The target was a putative cyclic nucleotide binding protein from the bacterial family Leptospiraceae. Its binding site spanned strands, helices and nearby loops, combining a hydrophobic patch with several lysines.

The target sequence was: MSKLNIPPNQRIFKEGELNNAMYIILQGNVEIFFTVNNSQTRLALMKPGDFFGEMALFSSNPRSATARTITNCELAVIESKQQLENFLVKNPKFAAKMVSIMADRLAKTNELLITSMEKSVAKKIEFSTELGKDLKADL

The starting design, a 65-residue minibinder, was: SDEEEEQELFFQAIIANLYANGIFDGDDEDEGEEAKAARRARGQREQEEALRRYKERVRERRRRQ

Co-folded model of the target and the binder:
């Protein structure tokens, strides 16, 4: 486990990258976002005491989002499942807190997904109505 | 070992930082704001001390290498 100092406005990792590190913010702020059609959508604003990047560490999947510093940041870096396990075994109170935080994040993601699906259905209905009008006019 | 001792100090610094940033404040529903502030202040002091000792240990190890 190591410590990093990163200047403001620096990319820590980018969505799609195949790297496996988890971070705990000791100082500073980090934003989590993804890019759709050259537009950035912020998923989270992380503050001291928060952690991020855990999904790639657990699953070995590509990064699901981009992490960028907003301020100068001090980060603790966990580079392997073994390092994380060693930390959690010695600090079970944090392990319990980490699980609670991840559950809350999952619940929030589910809420956003449901809302997005509701908007997509409404937009699809609107588009279908416009298509029907166009077909009618052509006939 | 030197590596184990350094890791323990770094772990202590991380945990103390989490206390200083209030990550554990919600664990006691009856706790008042003074108790939360005291926990955060203790966390800050412990983090500073743990990081100081960690840096000293790393510097000493590098001198021996």
């Amino acid at each position: 486990m190591s410590k990093l100092n990163i200047p403001p406005n620096q990319r820590i990792f980018k969505e799609g990258e195949l790297n496996n590190a988890m971070y705990i913010i000791l100082q500073g702020n980090v934003e989590i976002f993804f890019t759709v059609n050259n537009s950035q959508t912020r998923l989270a604003l992380m503050k001291p005491g928060d952690f991020f990047g855990e999904m790639a560490l657990f699953s070995s999947n590509p990064r699901s989002a981009t992490a960028r510093t907003i301020t100068n940041c001090e980060l603790a870096v966990i580079e392997s499942k073994q390092q994380l396990e060693n930390f959690l075994v010695k600090n079970p109170k944090f392990a319990a807190k980490m699980v609670s935080i991840m559950a809350d994040r999952l619940a929030k993601t589910n809420e956003l997904l449901i809302t997005s699906m509701e908007k997509s259905v409404a937009k699809k209905i609107e588009f279908s109505t416009e298509l029907g009008k166009d077909l009618k006019a052509d006939l | 070992s030197d590596e184990e001792e350094e890791q323990e100090l770094f772990f202590q610094a991380i945990i103390a930082n989490l206390y200083a940033n209030g990550i554990f404040d919600g664990d006691d529903e009856d706790e008042g704001e003074e108790a939360k502030a005291a926990r955060r202040a203790r966390g800050q002091r412990e983090q500073e001390e743990a990081l100081r000792r960690y840096k000293e240990r790393v510097r000493e190890r590098r001198r021996r290498q």

The binder's first helix presented Phe10, Phe11, Ile14, Ile15 and Leu18 to a target surface that included Met1, Ile24, Ala76, Phe87 and Phe94. The loop after it reached the target's Lys93 and Lys97, and the second helix passed near the target's Lys3.

Every effect described here came from comparing modelled interfaces, so both structures and outcomes were computed rather than measured. Each candidate was made from, and compared with, the best design so far, called the template.

## Asn17 to Trp

The first candidate changed the binder's Asn17 to Trp, and predicted affinity decreased sharply. From the first helix, the asparagine had rested against the target's Leu26 and hydrogen-bonded to its backbone. The variant could not be placed reliably, so we can only infer that a bulky ring was a poor substitute for that small polar group.

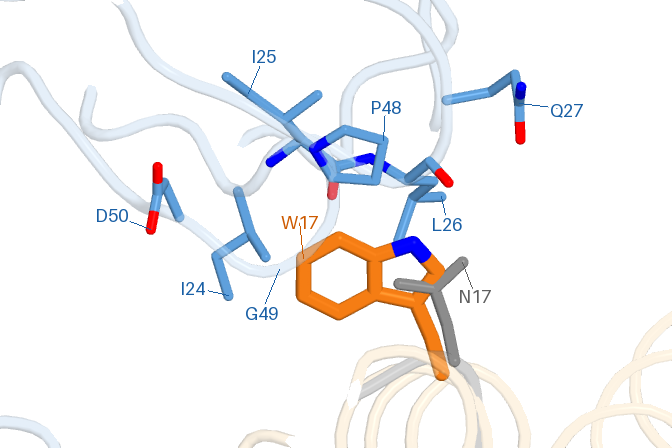
Asn17 to Trp, overlaid on the template's pose, with the old side chain in gray, the new one in orange and target residues including Leu26, Pro48 and Gly49 in blue. Throughout, dashed lines are the polar contacts of just the one model drawn; the description keeps to bonds found in a majority of the models.

## Asn17 to Gly and Ile23 to Phe

Changing the binder's Asn17 to Gly and Ile23 to Phe decreased predicted affinity. Ile23, in the loop, had contacted the target's Gly49 and Lys97. Glycine offers no side-chain hydrogen bond and tends to loosen helices, while phenylalanine needs more room than isoleucine. With the new binding mode uncertain, either mutation could have been responsible.

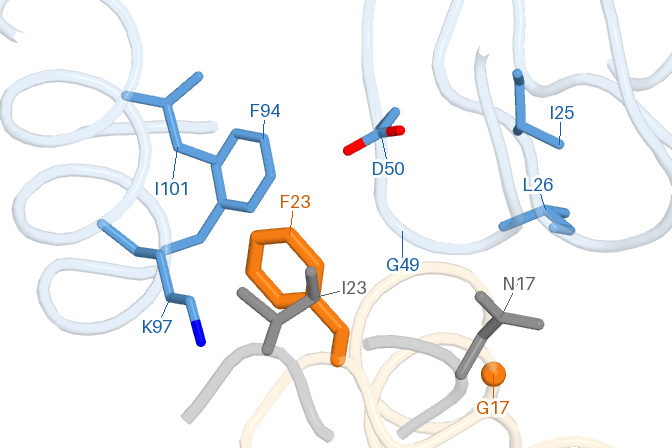
Asn17 to Gly and Ile23 to Phe, with the target's Leu26, Gly49, Phe94 and Lys97.

## Ile14 to Asn

Next came Ile14 to Asn in the binder's first helix, with a large decrease in predicted affinity. Isoleucine had sat amid the target's Met1, Ile24, Ala76 and Phe87. No dependable arrangement emerged for the variant, plausibly because an amide buried among those hydrophobic groups would give up water and gain little in return.

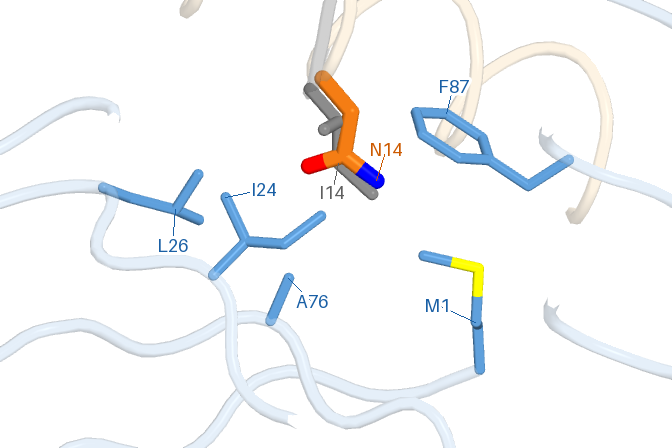
Ile14 to Asn, overlaid on the template's pose, with the target's Met1, Ile24, Ala76 and Phe87.

## Asn17 to Asp and Phe24 to Leu

This candidate combined the binder mutations Asn17 to Asp and Phe24 to Leu, and its predicted affinity decreased. Phe24, in the loop, had lain against the target's Lys93, Phe94 and Lys97. Leucine offers less surface, and aspartate cannot donate a hydrogen bond as asparagine does. Both were possible causes, but the modelled complex was too uncertain to interpret.

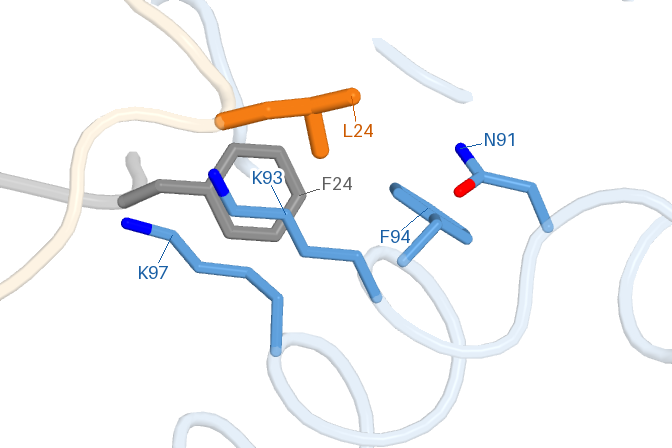
Phe24 to Leu, with the target's Asn91, Lys93, Phe94 and Lys97.

## Phe10 to Thr and Phe24 to Asp

Mutating the binder's Phe10 to Thr and Phe24 to Asp decreased predicted affinity steeply. Phe10 had touched the target's Met1, Ser2, Lys3 and Ala76. Trading both rings for small polar groups probably removed too much hydrophobic surface, although the variant's position was unresolved and the mutations were not separated. The starting design remained the template.

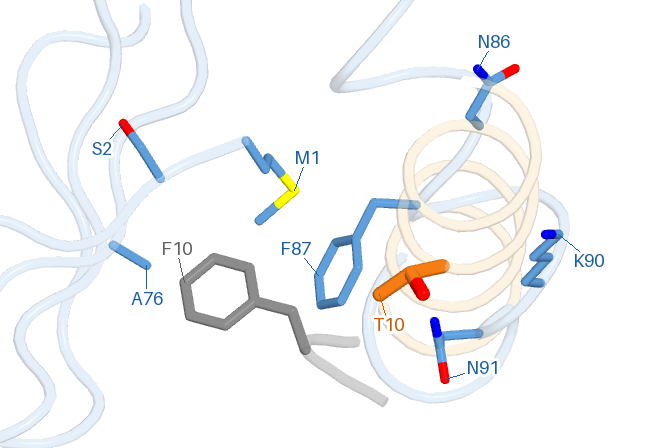
Phe10 to Thr, overlaid on the template's pose, with target residues including Met1, Ser2 and Ala76.

## Phe10 to Leu and Asp27 to Glu

With the binder's Phe10 changed to Leu and Asp27 to Glu, predicted affinity increased. Leucine kept contact with the target's Met1 and Ser2 while giving up Lys3 and Ala76. In the loop, the longer acid formed a salt bridge with the target's Lys93 in place of Lys97. Position 10 apparently did not need a ring, but neither mutation could take the credit alone. Both went into the template.

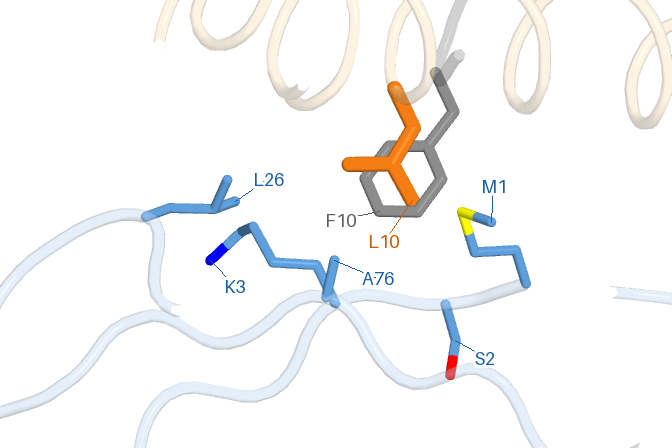
Phe10 to Leu, with the target's Met1, Ser2, Lys3 and Ala76.

## Leu51 to Lys

In the binder's second helix, Leu51 to Lys decreased predicted affinity. Leucine had only grazed the target's Lys3 and Leu26. Lysine made a salt bridge with the target's Glu74 but also brought a positive charge close to Lys3, and the binder's Ile14 lost contact with the target's Ile24. Those costs may have outweighed the new bridge.

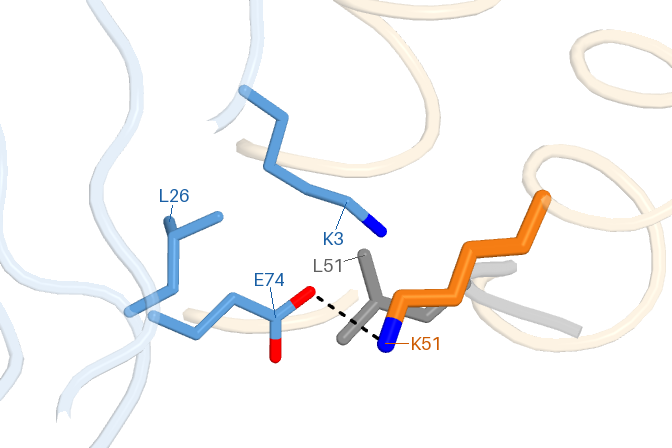
Leu51 to Lys, with the target's Lys3, Leu26 and Glu74.

## Ile14 to Met

When the binder's Ile14 was changed to Met, predicted affinity decreased greatly. Isoleucine's fit against the target's hydrophobic patch gave way to an uncertain placement. Since methionine is also nonpolar, this result and the earlier asparagine suggested that the site favored isoleucine's compact, branched shape as well as its hydrophobicity.

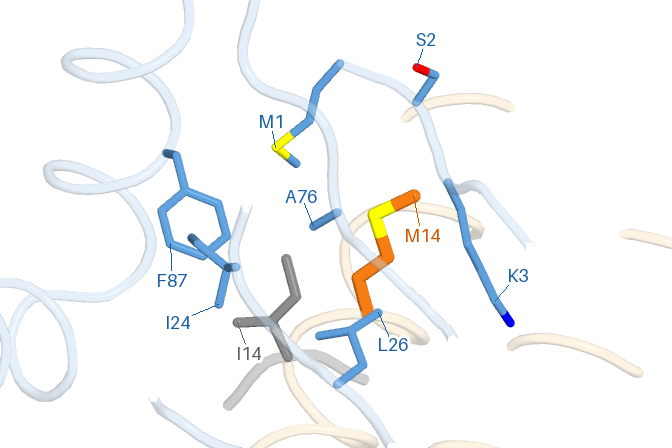
Ile14 to Met, with the target's Met1, Ile24, Ala76 and Phe87.

## Ala13 to Val

Ala13 to Val, in the binder's first helix, increased predicted affinity. Alanine had made no consistent contact, whereas valine just reached the target's Leu26, perhaps extending the hydrophobic edge of the interface. Elsewhere, the binder's Leu51 settled against the target's Lys3, and its Phe24 lost contact with the target's Lys97. This candidate became the template.

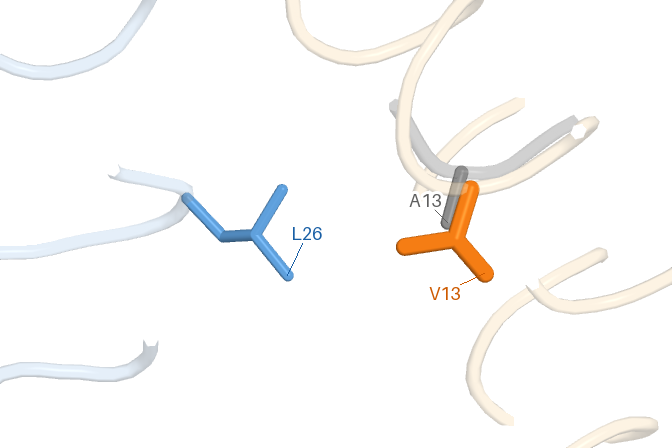
Ala13 to Val, with the target's Leu26.

## Tyr19 to Asp

Further along that helix, Tyr19 to Asp brought an increase in predicted affinity. Tyrosine had hydrogen-bonded to the target's Lys93, while aspartate had no lasting partner. The binder's Phe24 regained the target's Lys97, and its Glu27 lost the bridge to Lys93. These contacts did not readily explain the gain, though a negative charge may have suited the lysine-rich surroundings. The mutation was kept.

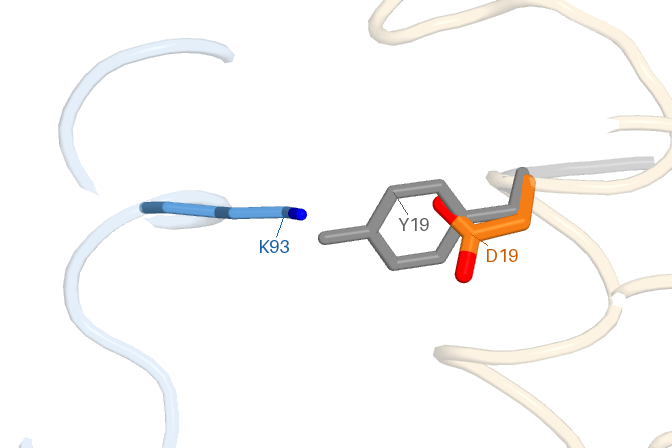
Tyr19 to Asp, with the target's Lys93.

## Phe11 to Leu

The binder's Phe11 was then changed to Leu, and predicted affinity decreased. The ring had spanned the target's Met1, Asn86, Phe87 and Lys90, whereas leucine reached only Phe87. The same substitution had been accommodated at position 10, but here the broad aromatic surface seemed to matter.

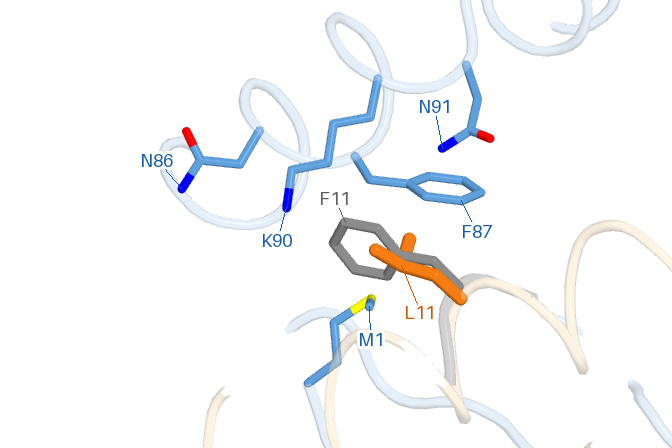
Phe11 to Leu, with the target's Met1, Asn86, Phe87 and Lys90.

## Leu18 to Ala

Shortening the binder's Leu18 to Ala increased predicted affinity. Leucine had touched the target's Gly49 and Phe94, and alanine retained only Phe94. However, the binder's Ile14 and Ile15 now reached Phe94 too, suggesting that a smaller residue let the first helix sit more snugly.

The gain came even though the binder's Ile23 lost its backbone hydrogen bond to the target's Lys97, and its Lys55 came near the like charge of the target's Lys3. Ala18 joined the template.

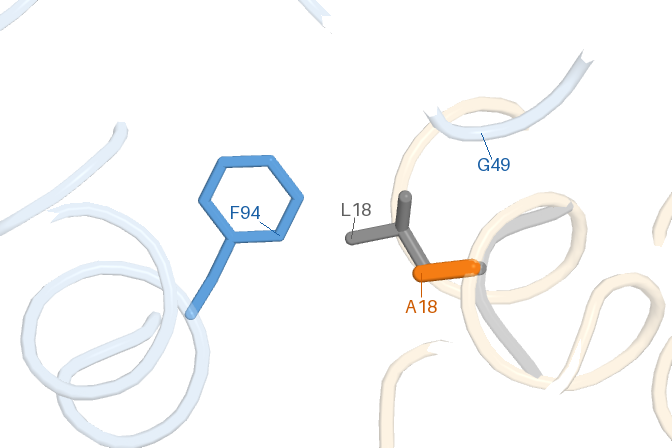
Leu18 to Ala, with the target's Gly49 and Phe94.

## Phe24 to Glu

Back in the binder's loop, Phe24 to Glu caused a large decrease in predicted affinity. Phenylalanine had leaned on the target's Lys93 and Phe94, but glutamate merely brushed Lys47. The first helix shifted its contacts too, gaining some with the target's Leu26 and Pro48 and losing others with Ser2, Asn86 and Ala76. The ring had probably helped hold the whole binder in register.

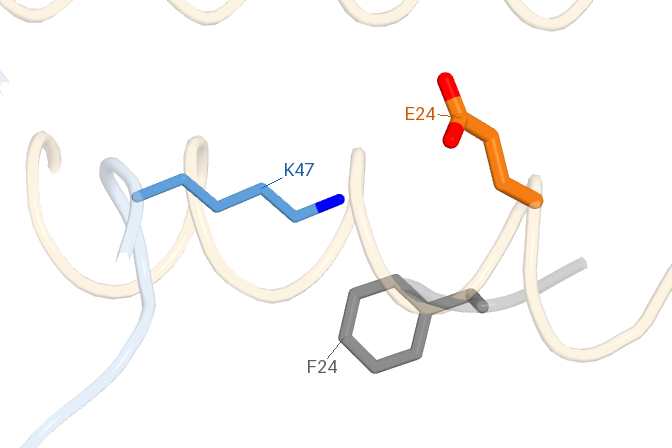
Phe24 to Glu, with the template overlaid on the new pose and the target's Lys47 shown.

## Ile15 to Lys

For Ile15 to Lys, in the binder's first helix, predicted affinity decreased. Isoleucine had nestled against the target's Phe87, Asn91 and Phe94, and lysine kept only a glancing contact with Asn91. A flexible, charged side chain was presumably a poor match for those aromatic rings.

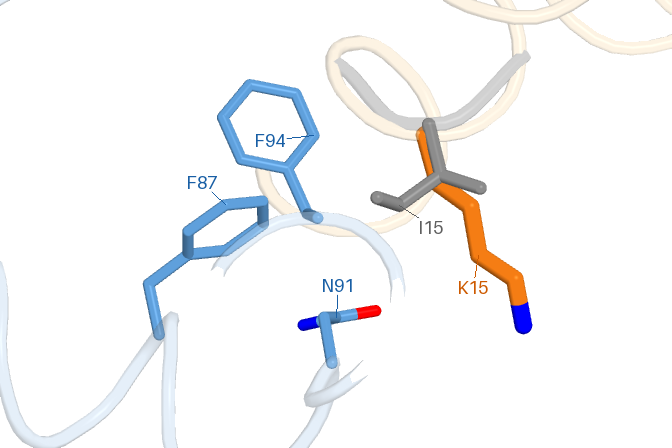
Ile15 to Lys, with the target's Phe87, Asn91 and Phe94.

## Phe11 to Asn and Ala18 to Leu

Together, the binder mutations Phe11 to Asn and Ala18 to Leu decreased predicted affinity. Asparagine retained the target's Phe87 and hydrogen-bonded to Asn91, but lost Met1, Asn86 and Lys90. Leucine again touched the target's Gly49 as well as Phe94, while the binder's Ile14 and Ile15 let go of Phe94. Given the earlier single mutations at these positions, both changes may have contributed.

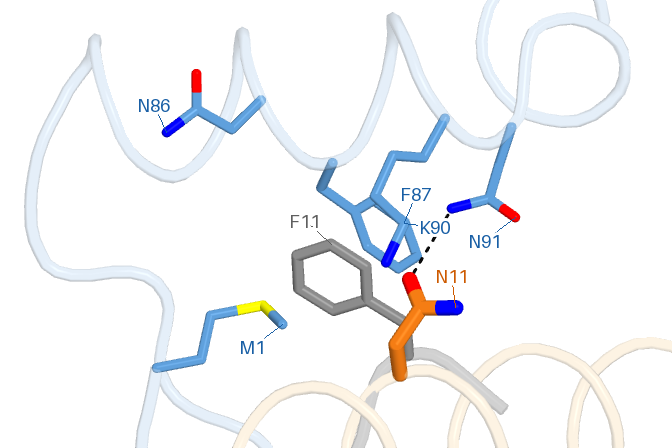
Phe11 to Asn, with the target's Met1, Phe87, Lys90 and Asn91.

## Tyr54 to Ala

Trimming Tyr54 to Ala in the binder's second helix decreased predicted affinity sharply. Tyrosine had lain against the target's Lys3, and without it the binder could not be positioned with confidence. The ring may have supported the binder's own fold too, but the contacts alone did not explain so large an effect.

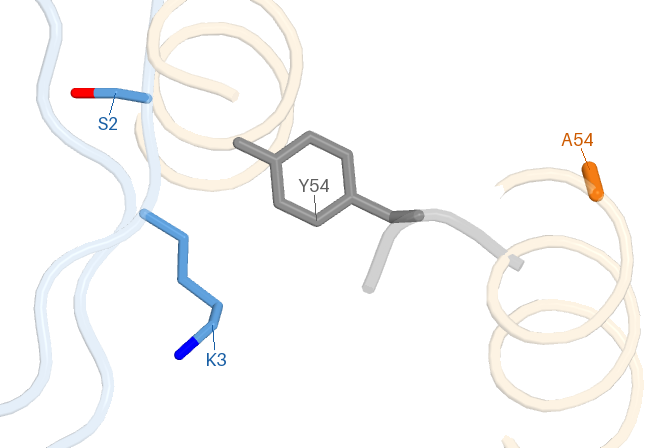
Tyr54 to Ala, overlaid on the template's pose, with the target's Ser2 and Lys3.

## Asn21 to Leu

Asn21 to Leu, near the end of the binder's first helix, led to a decrease in predicted affinity. Both side chains touched the target's Pro48, so the visible differences lay elsewhere. The binder's Gln7 and Asn17 lost hydrogen bonds to the target backbone at Met1 and Gly49, respectively, and its Ile14 lost contact with Met1. Leucine may have altered how the helix was seated.

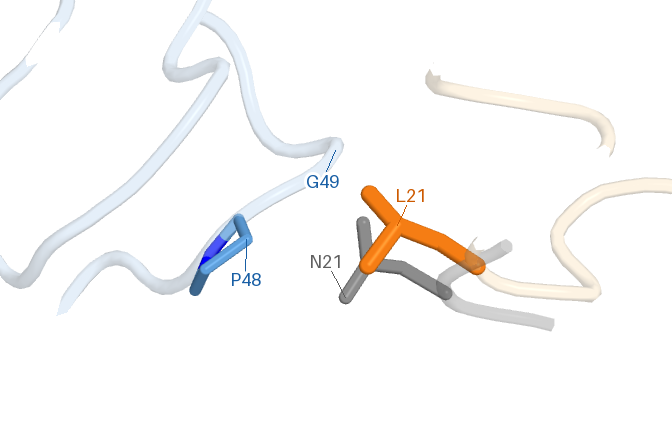
Asn21 to Leu, with the target's Pro48 and Gly49.

## Ile15 to His

Changing the binder's Ile15 to His decreased predicted affinity by a wide margin. Histidine hydrogen-bonded to the target's Asn91 but gave up isoleucine's packing against Phe87 and Phe94. As with lysine, a more polar side chain seemed unable to replace that hydrophobic fit.

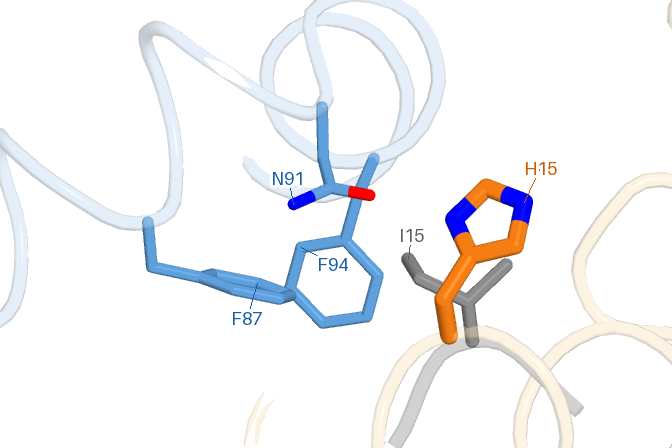
Ile15 to His, with the target's Phe87, Asn91 and Phe94.

## What the predictions favored

The best design overall carried Phe10 to Leu, Ala13 to Val, Leu18 to Ala, Tyr19 to Asp and Asp27 to Glu. Its predicted affinity was far higher than that of the starting design, and its interface was modelled with confidence.

Its sequence was: SDEEEEQELLFQVIIANADANGIFDGEDEDEGEEAKAARRARGQREQEEALRRYKERVRERRRRQ

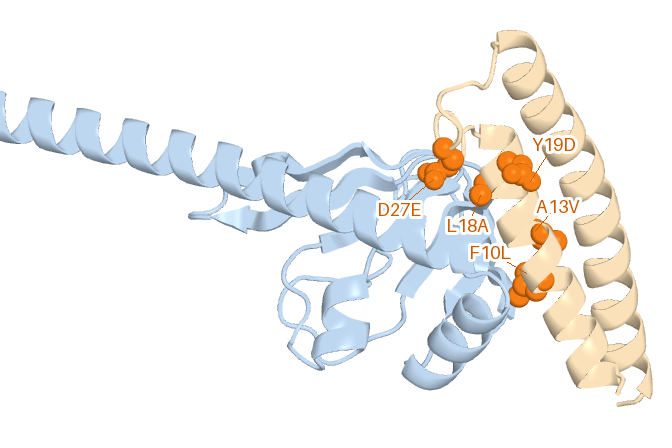
The whole final complex, with the target in pale blue, the binder in pale orange and side chains that differ from the start as orange spheres.

Against this target, the predictions favored a binder helix with an aromatic ring at position 11 and branched hydrophobic residues at 14 and 15, together covering the target's Met1, Ile24, Ala76, Phe87 and Phe94. Around that core, they preferred a small alanine at binder position 18 and valine at 13, and accepted leucine at 10. Asparagine was favored at 17, where it bonded to the target backbone, and at 21, beside the target's Pro48.

Beyond the helix, the models favored keeping the binder's rings at 24 and 54, against the target's Phe94 and Lys3, respectively. Acids suited binder positions 19 and 27, though their role was less clear, and Glu27 ended up paired with the target's Lys97. The predictions argued against polar or charged replacements at 11, 14, 15 and 24, a bulky ring at 17, and added positive charge near the target's Lys3. In these candidates, a new hydrogen bond or salt bridge did not make up for lost packing at the hydrophobic core.